# Tuning a nanobody against a cobalamin biosynthesis protein

The starting design was a 113-residue nanobody that sat against a cobalamin biosynthesis protein from Bacillales, using its CDR loops and part of its framework. Every structure and every effect on binding described here came from computer prediction, and none was measured.

Target sequence: MTTWNLSETKHHVLICNGSSCMRKGGEEATQAFRDEITKLDLDSTIHTTRTRCNGRCKDACVAIVYPEGTWYKGLTPELSREIVQQHLVKGEIVEEAVIYQYENNSFTPPVNSKSIKGIEKPVKENV

Starting nanobody: DVQLVESGGGLVQPGGSLRLSCAASESIYISKPMAWYRQGPGEQRELVAVISMRGYSLYADSVKGRFTISRDNAKNMVYLLMSNLRPEDTAVYYCNRAGRDPWGQGTQVTVSS

A model of the two together, with the target as the first chain:
Amino acid sequence: MTTWNLSETKHHVLICNGSSCMRKGGEEATQAFRDEITKLDLDSTIHTTRTRCNGRCKDACVAIVYPEGTWYKGLTPELSREIVQQHLVKGEIVEEAVIYQYENNSFTPPVNSKSIKGIEKPVKENV
Amino acid sequence: DVQLVESGGGLVQPGGSLRLSCAASESIYISKPMAWYRQGPGEQRELVAVISMRGYSLYADSVKGRFTISRDNAKNMVYLLMSNLRPEDTAVYYCNRAGRDPWGQGTQVTVSS
């Protein structure tokens, strides 16, 4: 069990390790993310967290980047390294892999995206 | 107290070359990624190149193949070798710890005939 000092963190990446994402190579994608961060000496500025399911399993494997709120789909080791290099170092979002961006006080798909819409959430019943 | 001192800028003709140098005051910065940024007139500061402790480097697309970032960890030095310079490369060049405050004064590079 470790309590990290996160004061120097510039990006927080949530990497889905839910069952569907792990079946689609989530462990390899997570390791590639972390290895690339270490290779670039960025461990103090980029923090990664393994999460359970994030509710986008048809887009597996997903990752979410803060503070921007960018959701990525279809993580492979290659895409993980590309996200570190382009987005986290160069500030250039990997557009073709985005499913949601945070804009105008909402998470929305990119313009011209063919993102899976997903199932509408049920209305809670009164008790 | 951290100090980064850029030098080596100047006036050069298109197609020419320059080598920029960055002297760091403390060795702790050689254990971190180092980068060169540039800022042209009226423009935002942009990343040019970054180099890790072990020499792994990334470049902006606009300079890839023409510029080379390197470091000498024993001397606390970072370098930028600029080749085949273009007018668009005119800017103040800054060495930095991957975008962290504080910034140095920079060194001016002017590419003009």

Residues are numbered sequentially along each chain, with no antibody numbering scheme.

The binder's CDR2 supplied much of the interface. S52 and M53 formed hydrogen bonds with the target's K39 and D41, Y56 with its E36 and Q85, and Y59 with its K90. Binder L58 lay against the helical target residues L40, Q85 and V89, with framework L47 also reaching V89. In CDR1, P33 rested on target D41, and in CDR3, R100 made a salt bridge to target E8.

Each step mutated the best design so far, called the reference, and was compared with it.

## 1. L58M

With L58M, the binder may well bind the target far less avidly. This CDR2 leucine had nestled against target L40, Q85 and V89, and the methionine variant could not be placed reliably. Both side chains are hydrophobic, so the patch may depend on leucine's compact, branched shape. The starting design remained the reference.

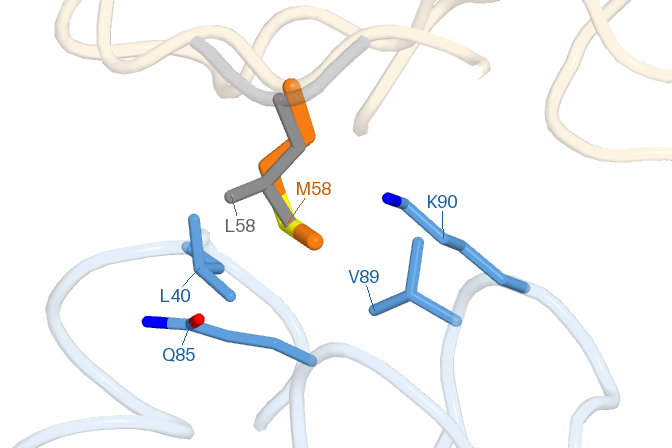
L58M beside target L40, Q85, V89 and K90, with the old side chain in gray, the new one in orange and target residues in blue. In every panel, a dashed line is a polar contact in that particular model; the text goes by what most predictions agree on, which may be fewer bonds.

## 2. Y56N, A98T and R100N

These three mutations, placed in the reference, shifted predicted binding unfavorably. In CDR2, N56 hydrogen-bonded to the backbone of target K39 but lost tyrosine's contacts with E36, Q85 and L40. In CDR3, T98 grazed target K10 as alanine had, while N100 gave up the E8 salt bridge and only brushed K10 and T45. Shorter side chains at 56 and 100 may have covered too little surface, though neither was isolated. The set was dropped.

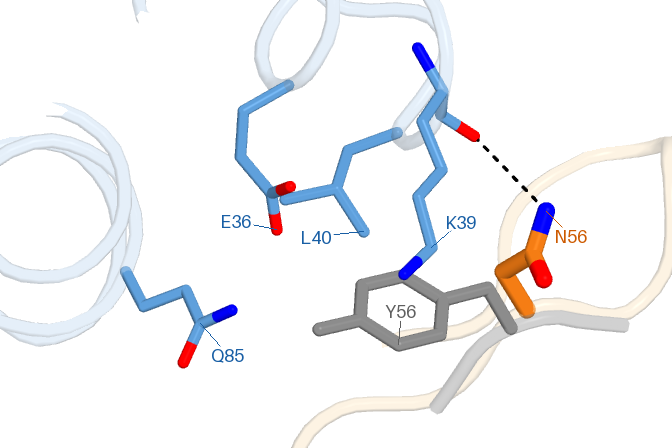
Y56N with target E36, K39, L40 and Q85.

## 3. S52I

Modeling suggested that, upon S52I, the binder lost much of its affinity. The CDR2 serine had touched target L40 and hydrogen-bonded to the K39 backbone, and with isoleucine no dependable complex emerged. A bulky, branched group probably fits poorly so close to the target's main chain. Serine stayed.

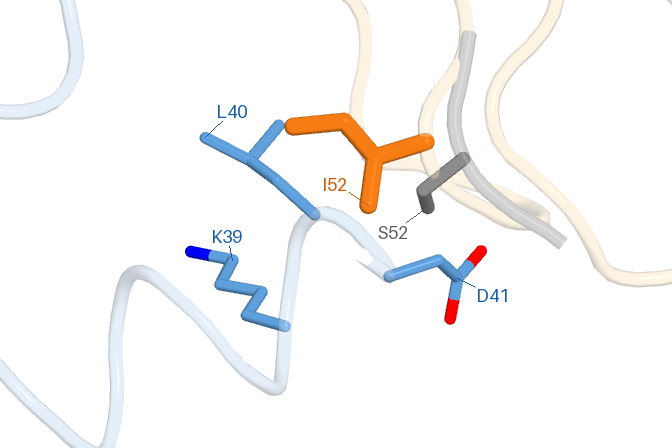
S52I, overlaid on the earlier pose, with target K39, L40 and D41.

## 4. G99L

Benchmarked against the reference, the G99L variant ranked higher for predicted binding. The CDR3 glycine had only skimmed target K10, whereas leucine settled against L42, T45 and V89. Binder R97 also gained a salt bridge to target E8. Covering a largely nonpolar surface that glycine left open probably helped, and this variant became the reference.

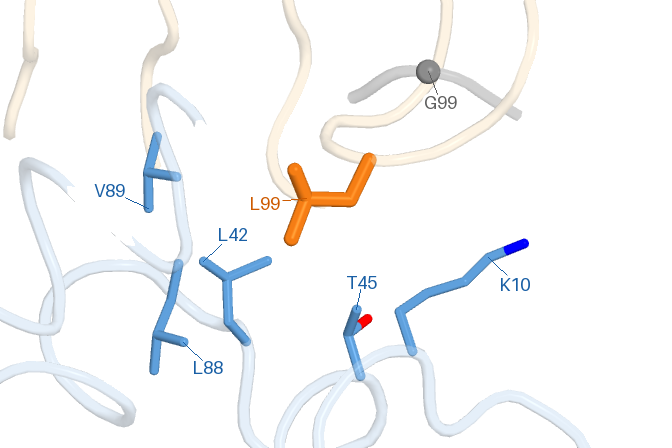
G99L with target K10, L42, T45, L88 and V89.

## 5. P33N, Y56G and L99W

Our calculations indicated that P33N, Y56G and L99W together strongly disfavored complex formation. The mutations replaced the proline on target D41 and L42, removed the tyrosine spanning E36, K39, L40 and Q85, and put a large ring at the new leucine site. No trustworthy pose resulted, and any of them could have been responsible. None was kept.

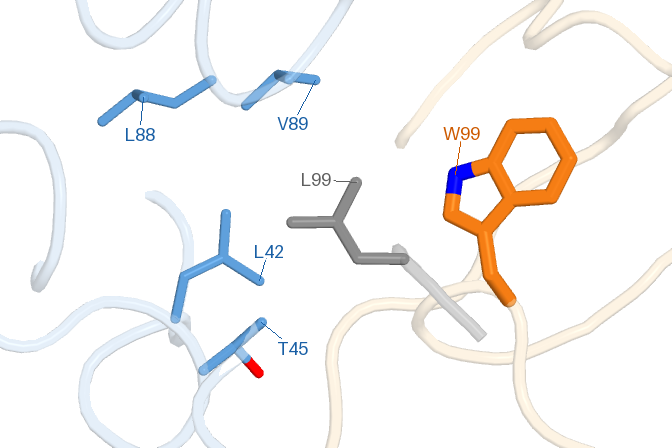
L99W, overlaid on the earlier pose, with target L42, T45, L88 and V89.

## 6. S52K, R97F and R100L

With S52K, R97F and R100L, the binder is expected to bind far less avidly. Both CDR3 arginines had paired with target E8, while S52, now without its K39 hydrogen bond, still touched L40. The variant's position on the target was uncertain. Lost charge pairing or crowding by lysine could explain this, and the reference stood.

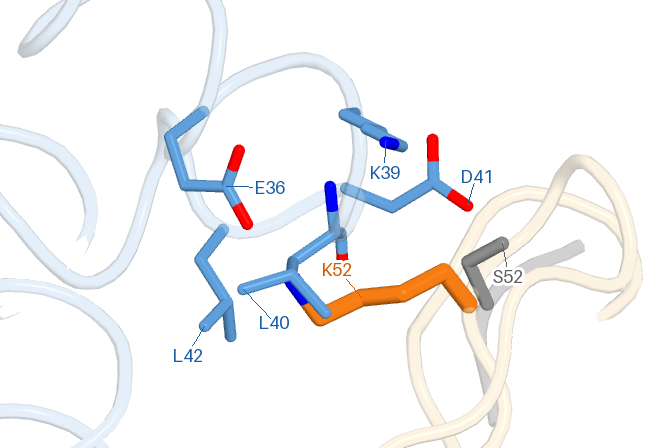
S52K, overlaid on the earlier pose, with target E36, K39, L40, D41 and L42.

## 7. M53S

M53S, placed in the reference, left predicted binding about where it was. Methionine had leaned on target D41 and hydrogen-bonded to it through the binder's backbone. Serine kept that bond and traded the packing for a side-chain hydrogen bond, suggesting that the backbone contact matters more here than side-chain bulk. With no clear gain, methionine stayed.

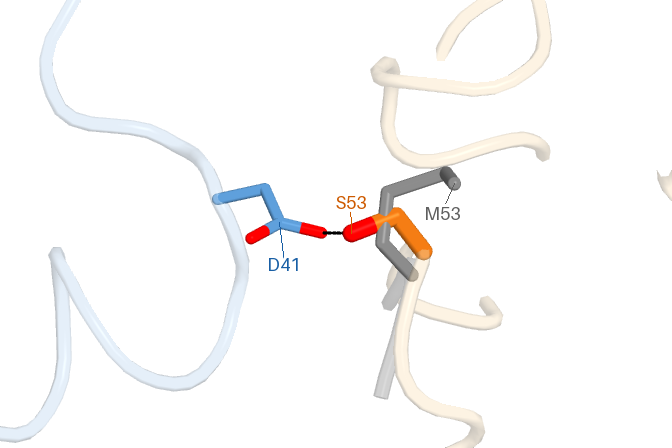
M53S with target D41.

## 8. V50A

Modeling suggested that V50A cost the binder much of its affinity. In the reference, this CDR2 valine met target V89, and trimming it left no convincing binding arrangement. Alanine may leave a gap in the hydrophobic cluster around V89, or give the neighboring binder residues less support. Valine was retained.

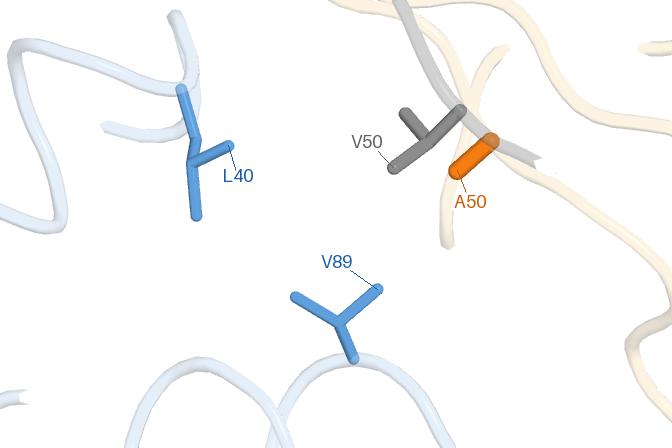
V50A with target L40 and V89.

## 9. S52T

Compared with the reference, the S52T variant ranked far lower for predicted binding. Serine had fitted against target L40, but the model could not settle on a placement with threonine. Since threonine keeps the hydroxyl and adds only a methyl group, the site seems to have little room for branching. The mutation was discarded.

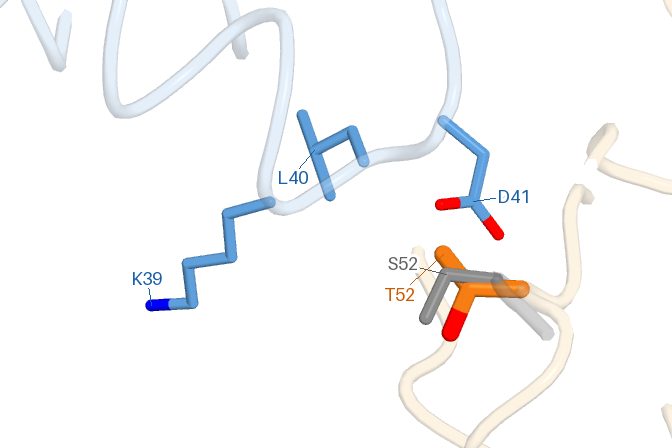
S52T with target K39, L40 and D41.

## 10. P33H

Our calculations indicated that P33H weighed heavily against complex formation. Proline had sat against the target loop at D41 and L42, and the histidine variant had no well-defined docking position. Its larger, polar ring may not fit where CDR1 approaches that loop. Proline stayed.

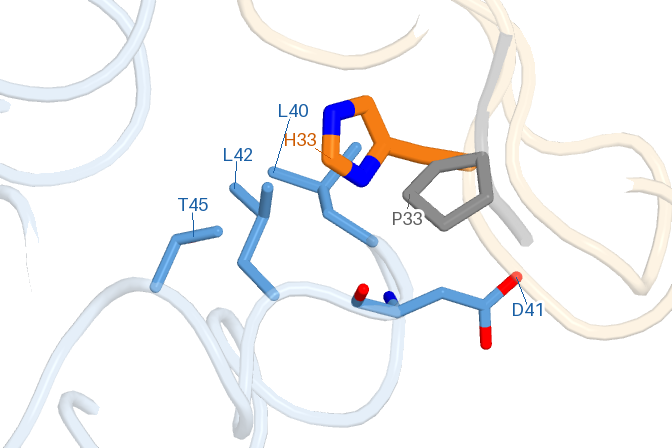
P33H with target L40, D41, L42 and T45.

## 11. R54I, Y59F and A98I

With R54I, Y59F and A98I, the modeled binder may well hold the target much more weakly. Binder R54 and A98 had only glancing contacts with target D41 and L42, respectively, and Y59 bonded to K90 through its backbone, which phenylalanine shares. The complex could not be modeled with confidence, and those contacts do not explain why. All three were set aside.

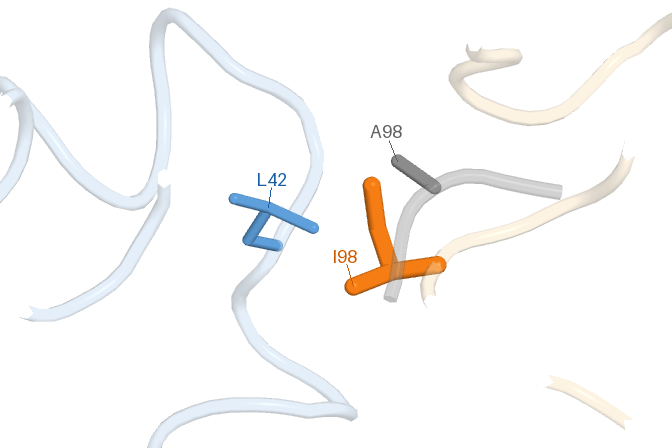
A98I, overlaid on the earlier pose, with target L42.

## 12. S52G, L99Y and R100Y

S52G, L99Y and R100Y, introduced together, shifted predicted binding sharply for the worse. Glycine removed the side chain touching target L40, while tyrosines replaced the leucine on L42, T45 and V89 and the arginine paired with E8. No reliable pose was found. A looser CDR2 or a crowded CDR3 are both plausible causes, and the reference was unchanged.

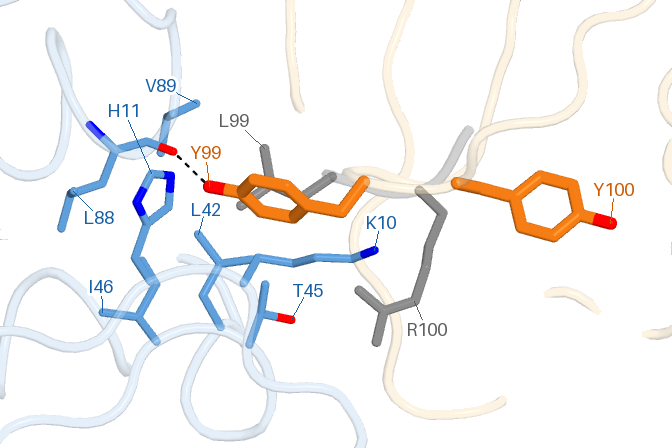
L99Y and R100Y with target K10, H11, L42, T45, I46, L88 and V89.

## 13. S31G

Modeling suggested that, upon S31G, the binder gained affinity. The CDR1 serine had no consistent contact with the target, and glycine came only lightly against D41. So faint a contact hardly explains the gain, but glycine's backbone freedom may have let the loop sit more comfortably. This variant became the reference.

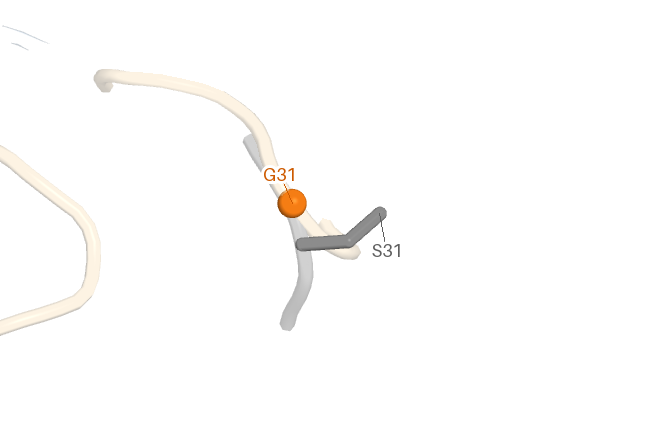
S31G, with no target residue near enough to be drawn.

## 14. G31Y

Benchmarked against the new reference, G31Y ranked lower for predicted binding. Tyrosine lost the light touch on target D41 and found no lasting partner, although binder R100 gained a hydrogen bond to the E8 backbone. As with serine, the cost may lie in loop shape. Glycine stayed.

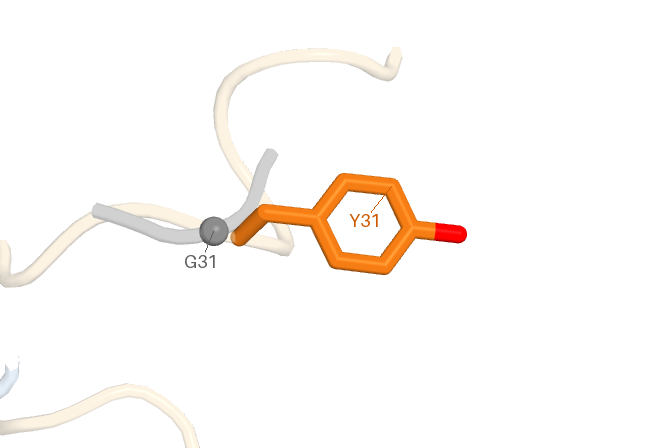
G31Y, with no target residue within the close-up's range.

## 15. P33K, L99E and R100E

Our calculations indicated that P33K, L99E and R100E strongly disfavored the complex, leaving its geometry unresolved. Charges replaced the nonpolar side chains at 33 and 99, both of which had touched target L42, and an acid replaced the arginine paired with E8. Buried charge or repulsion from E8 could each have contributed. The set was dropped.

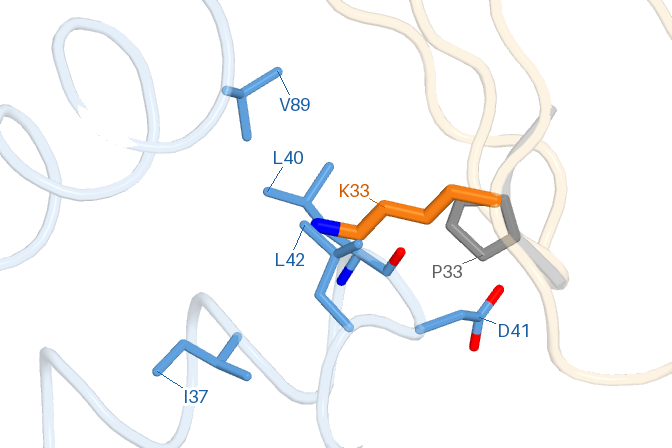
P33K, overlaid on the earlier pose, with target I37, L40, D41, L42 and V89.

## 16. P33A

With P33A, the binder is predicted to bind about as before. Proline's closer packing against target D41 and L42 gave way to light contacts with L40, D41 and L42. Taken with the histidine result, this suggests that small size matters more here than the proline ring itself. The reference kept proline.

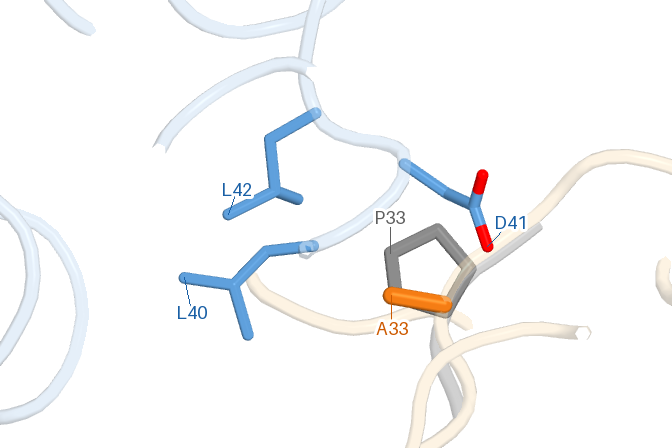
P33A with target L40, D41 and L42.

## 17. S52T

S52T, placed this time in the reference carrying G31, again made predicted binding much weaker. Threonine touched target L40 just as serine had, but binder Y56 lost its hydrogen bond to target E36. The extra methyl may have nudged CDR2 out of position, consistent with a tight site. Serine was retained.

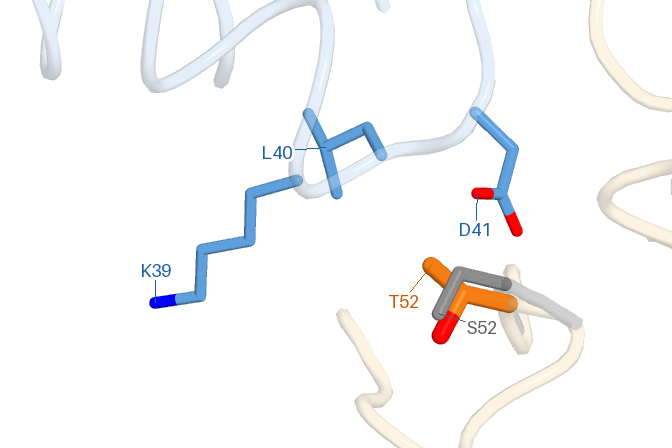
S52T with target K39, L40 and D41.

## 18. Y29F, R54K and R100F

Modeling suggested that, upon Y29F, R54K and R100F, the binder gained affinity. Position 29 in CDR1 still made no sustained contact, and K54 skimmed target D41 as arginine had. F100 gave up the E8 salt bridge but ended the like-charge encounter with K10 and lay across target E8, K10 and T45, while binder L99 lost its contact with T45. The ring may suit the nonpolar portions of those side chains, though no variant isolated its effect. All three were kept.

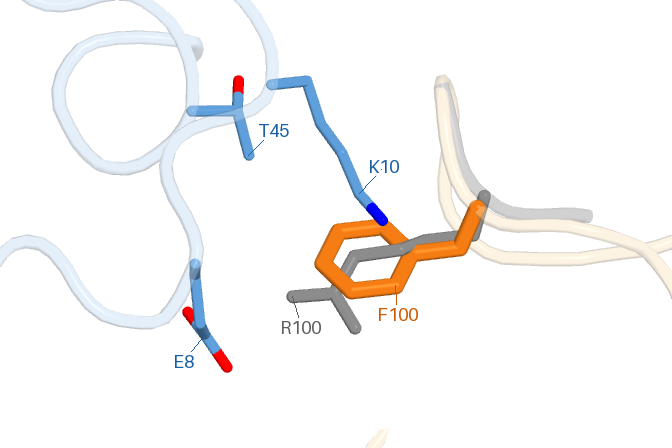
R100F with target E8, K10 and T45.

## What this target wants

The best design overall carried Y29F, S31G, R54K, G99L and R100F. It ranked far above the start for predicted binding, with a confidently modeled interface.

Final nanobody: DVQLVESGGGLVQPGGSLRLSCAASESIFIGKPMAWYRQGPGEQRELVAVISMKGYSLYADSVKGRFTISRDNAKNMVYLLMSNLRPEDTAVYYCNRALFDPWGQGTQVTVSS

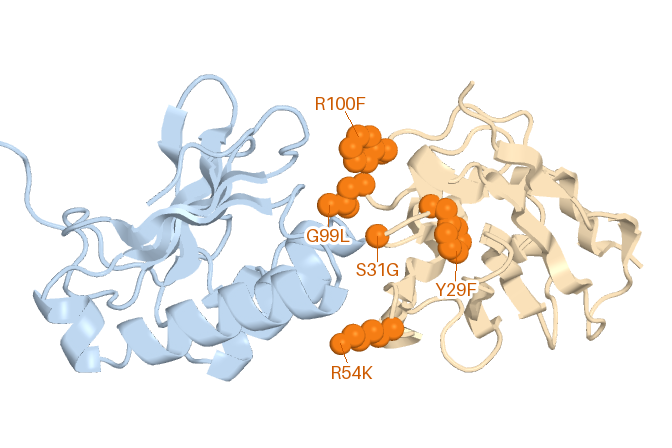
The final complex, with the target in pale blue, the binder in pale orange and side chains that differ from the start as orange spheres.

The predictions favor well-fitted hydrophobic side chains around target L40, L42 and V89. In the final model, binder L47, V50 and L58 gathered at V89, L58 also covered L40 and Q85, and L99 rested on L42 and I46. Leucine at 99 improved predicted binding on its own, while alanine at 50 and methionine at 58 were costly.

Near the target's K39 to L42 stretch, the predictions favor small residues: serine at 52, proline or alanine at 33, and glycine at 31. Position 53 accepted methionine or serine, both preserving the backbone bond to D41. Binder Y56 lay against K39, and was only ever replaced in combinations that fared worse.

Polar contacts completed the interface, with binder R97 meeting target E8 and S44, and binder D61 and the Y59 backbone meeting K90. With R97 in place, the predictions accommodated phenylalanine at 100, between the oppositely charged E8 and K10.

The clearest things to avoid, according to the models, are branching at 52, a bulky ring at 33 or 31, and reshaping the hydrophobic contacts at 50 and 58. Aromatic or acidic residues at 99 also look risky, although they were tried only alongside other mutations.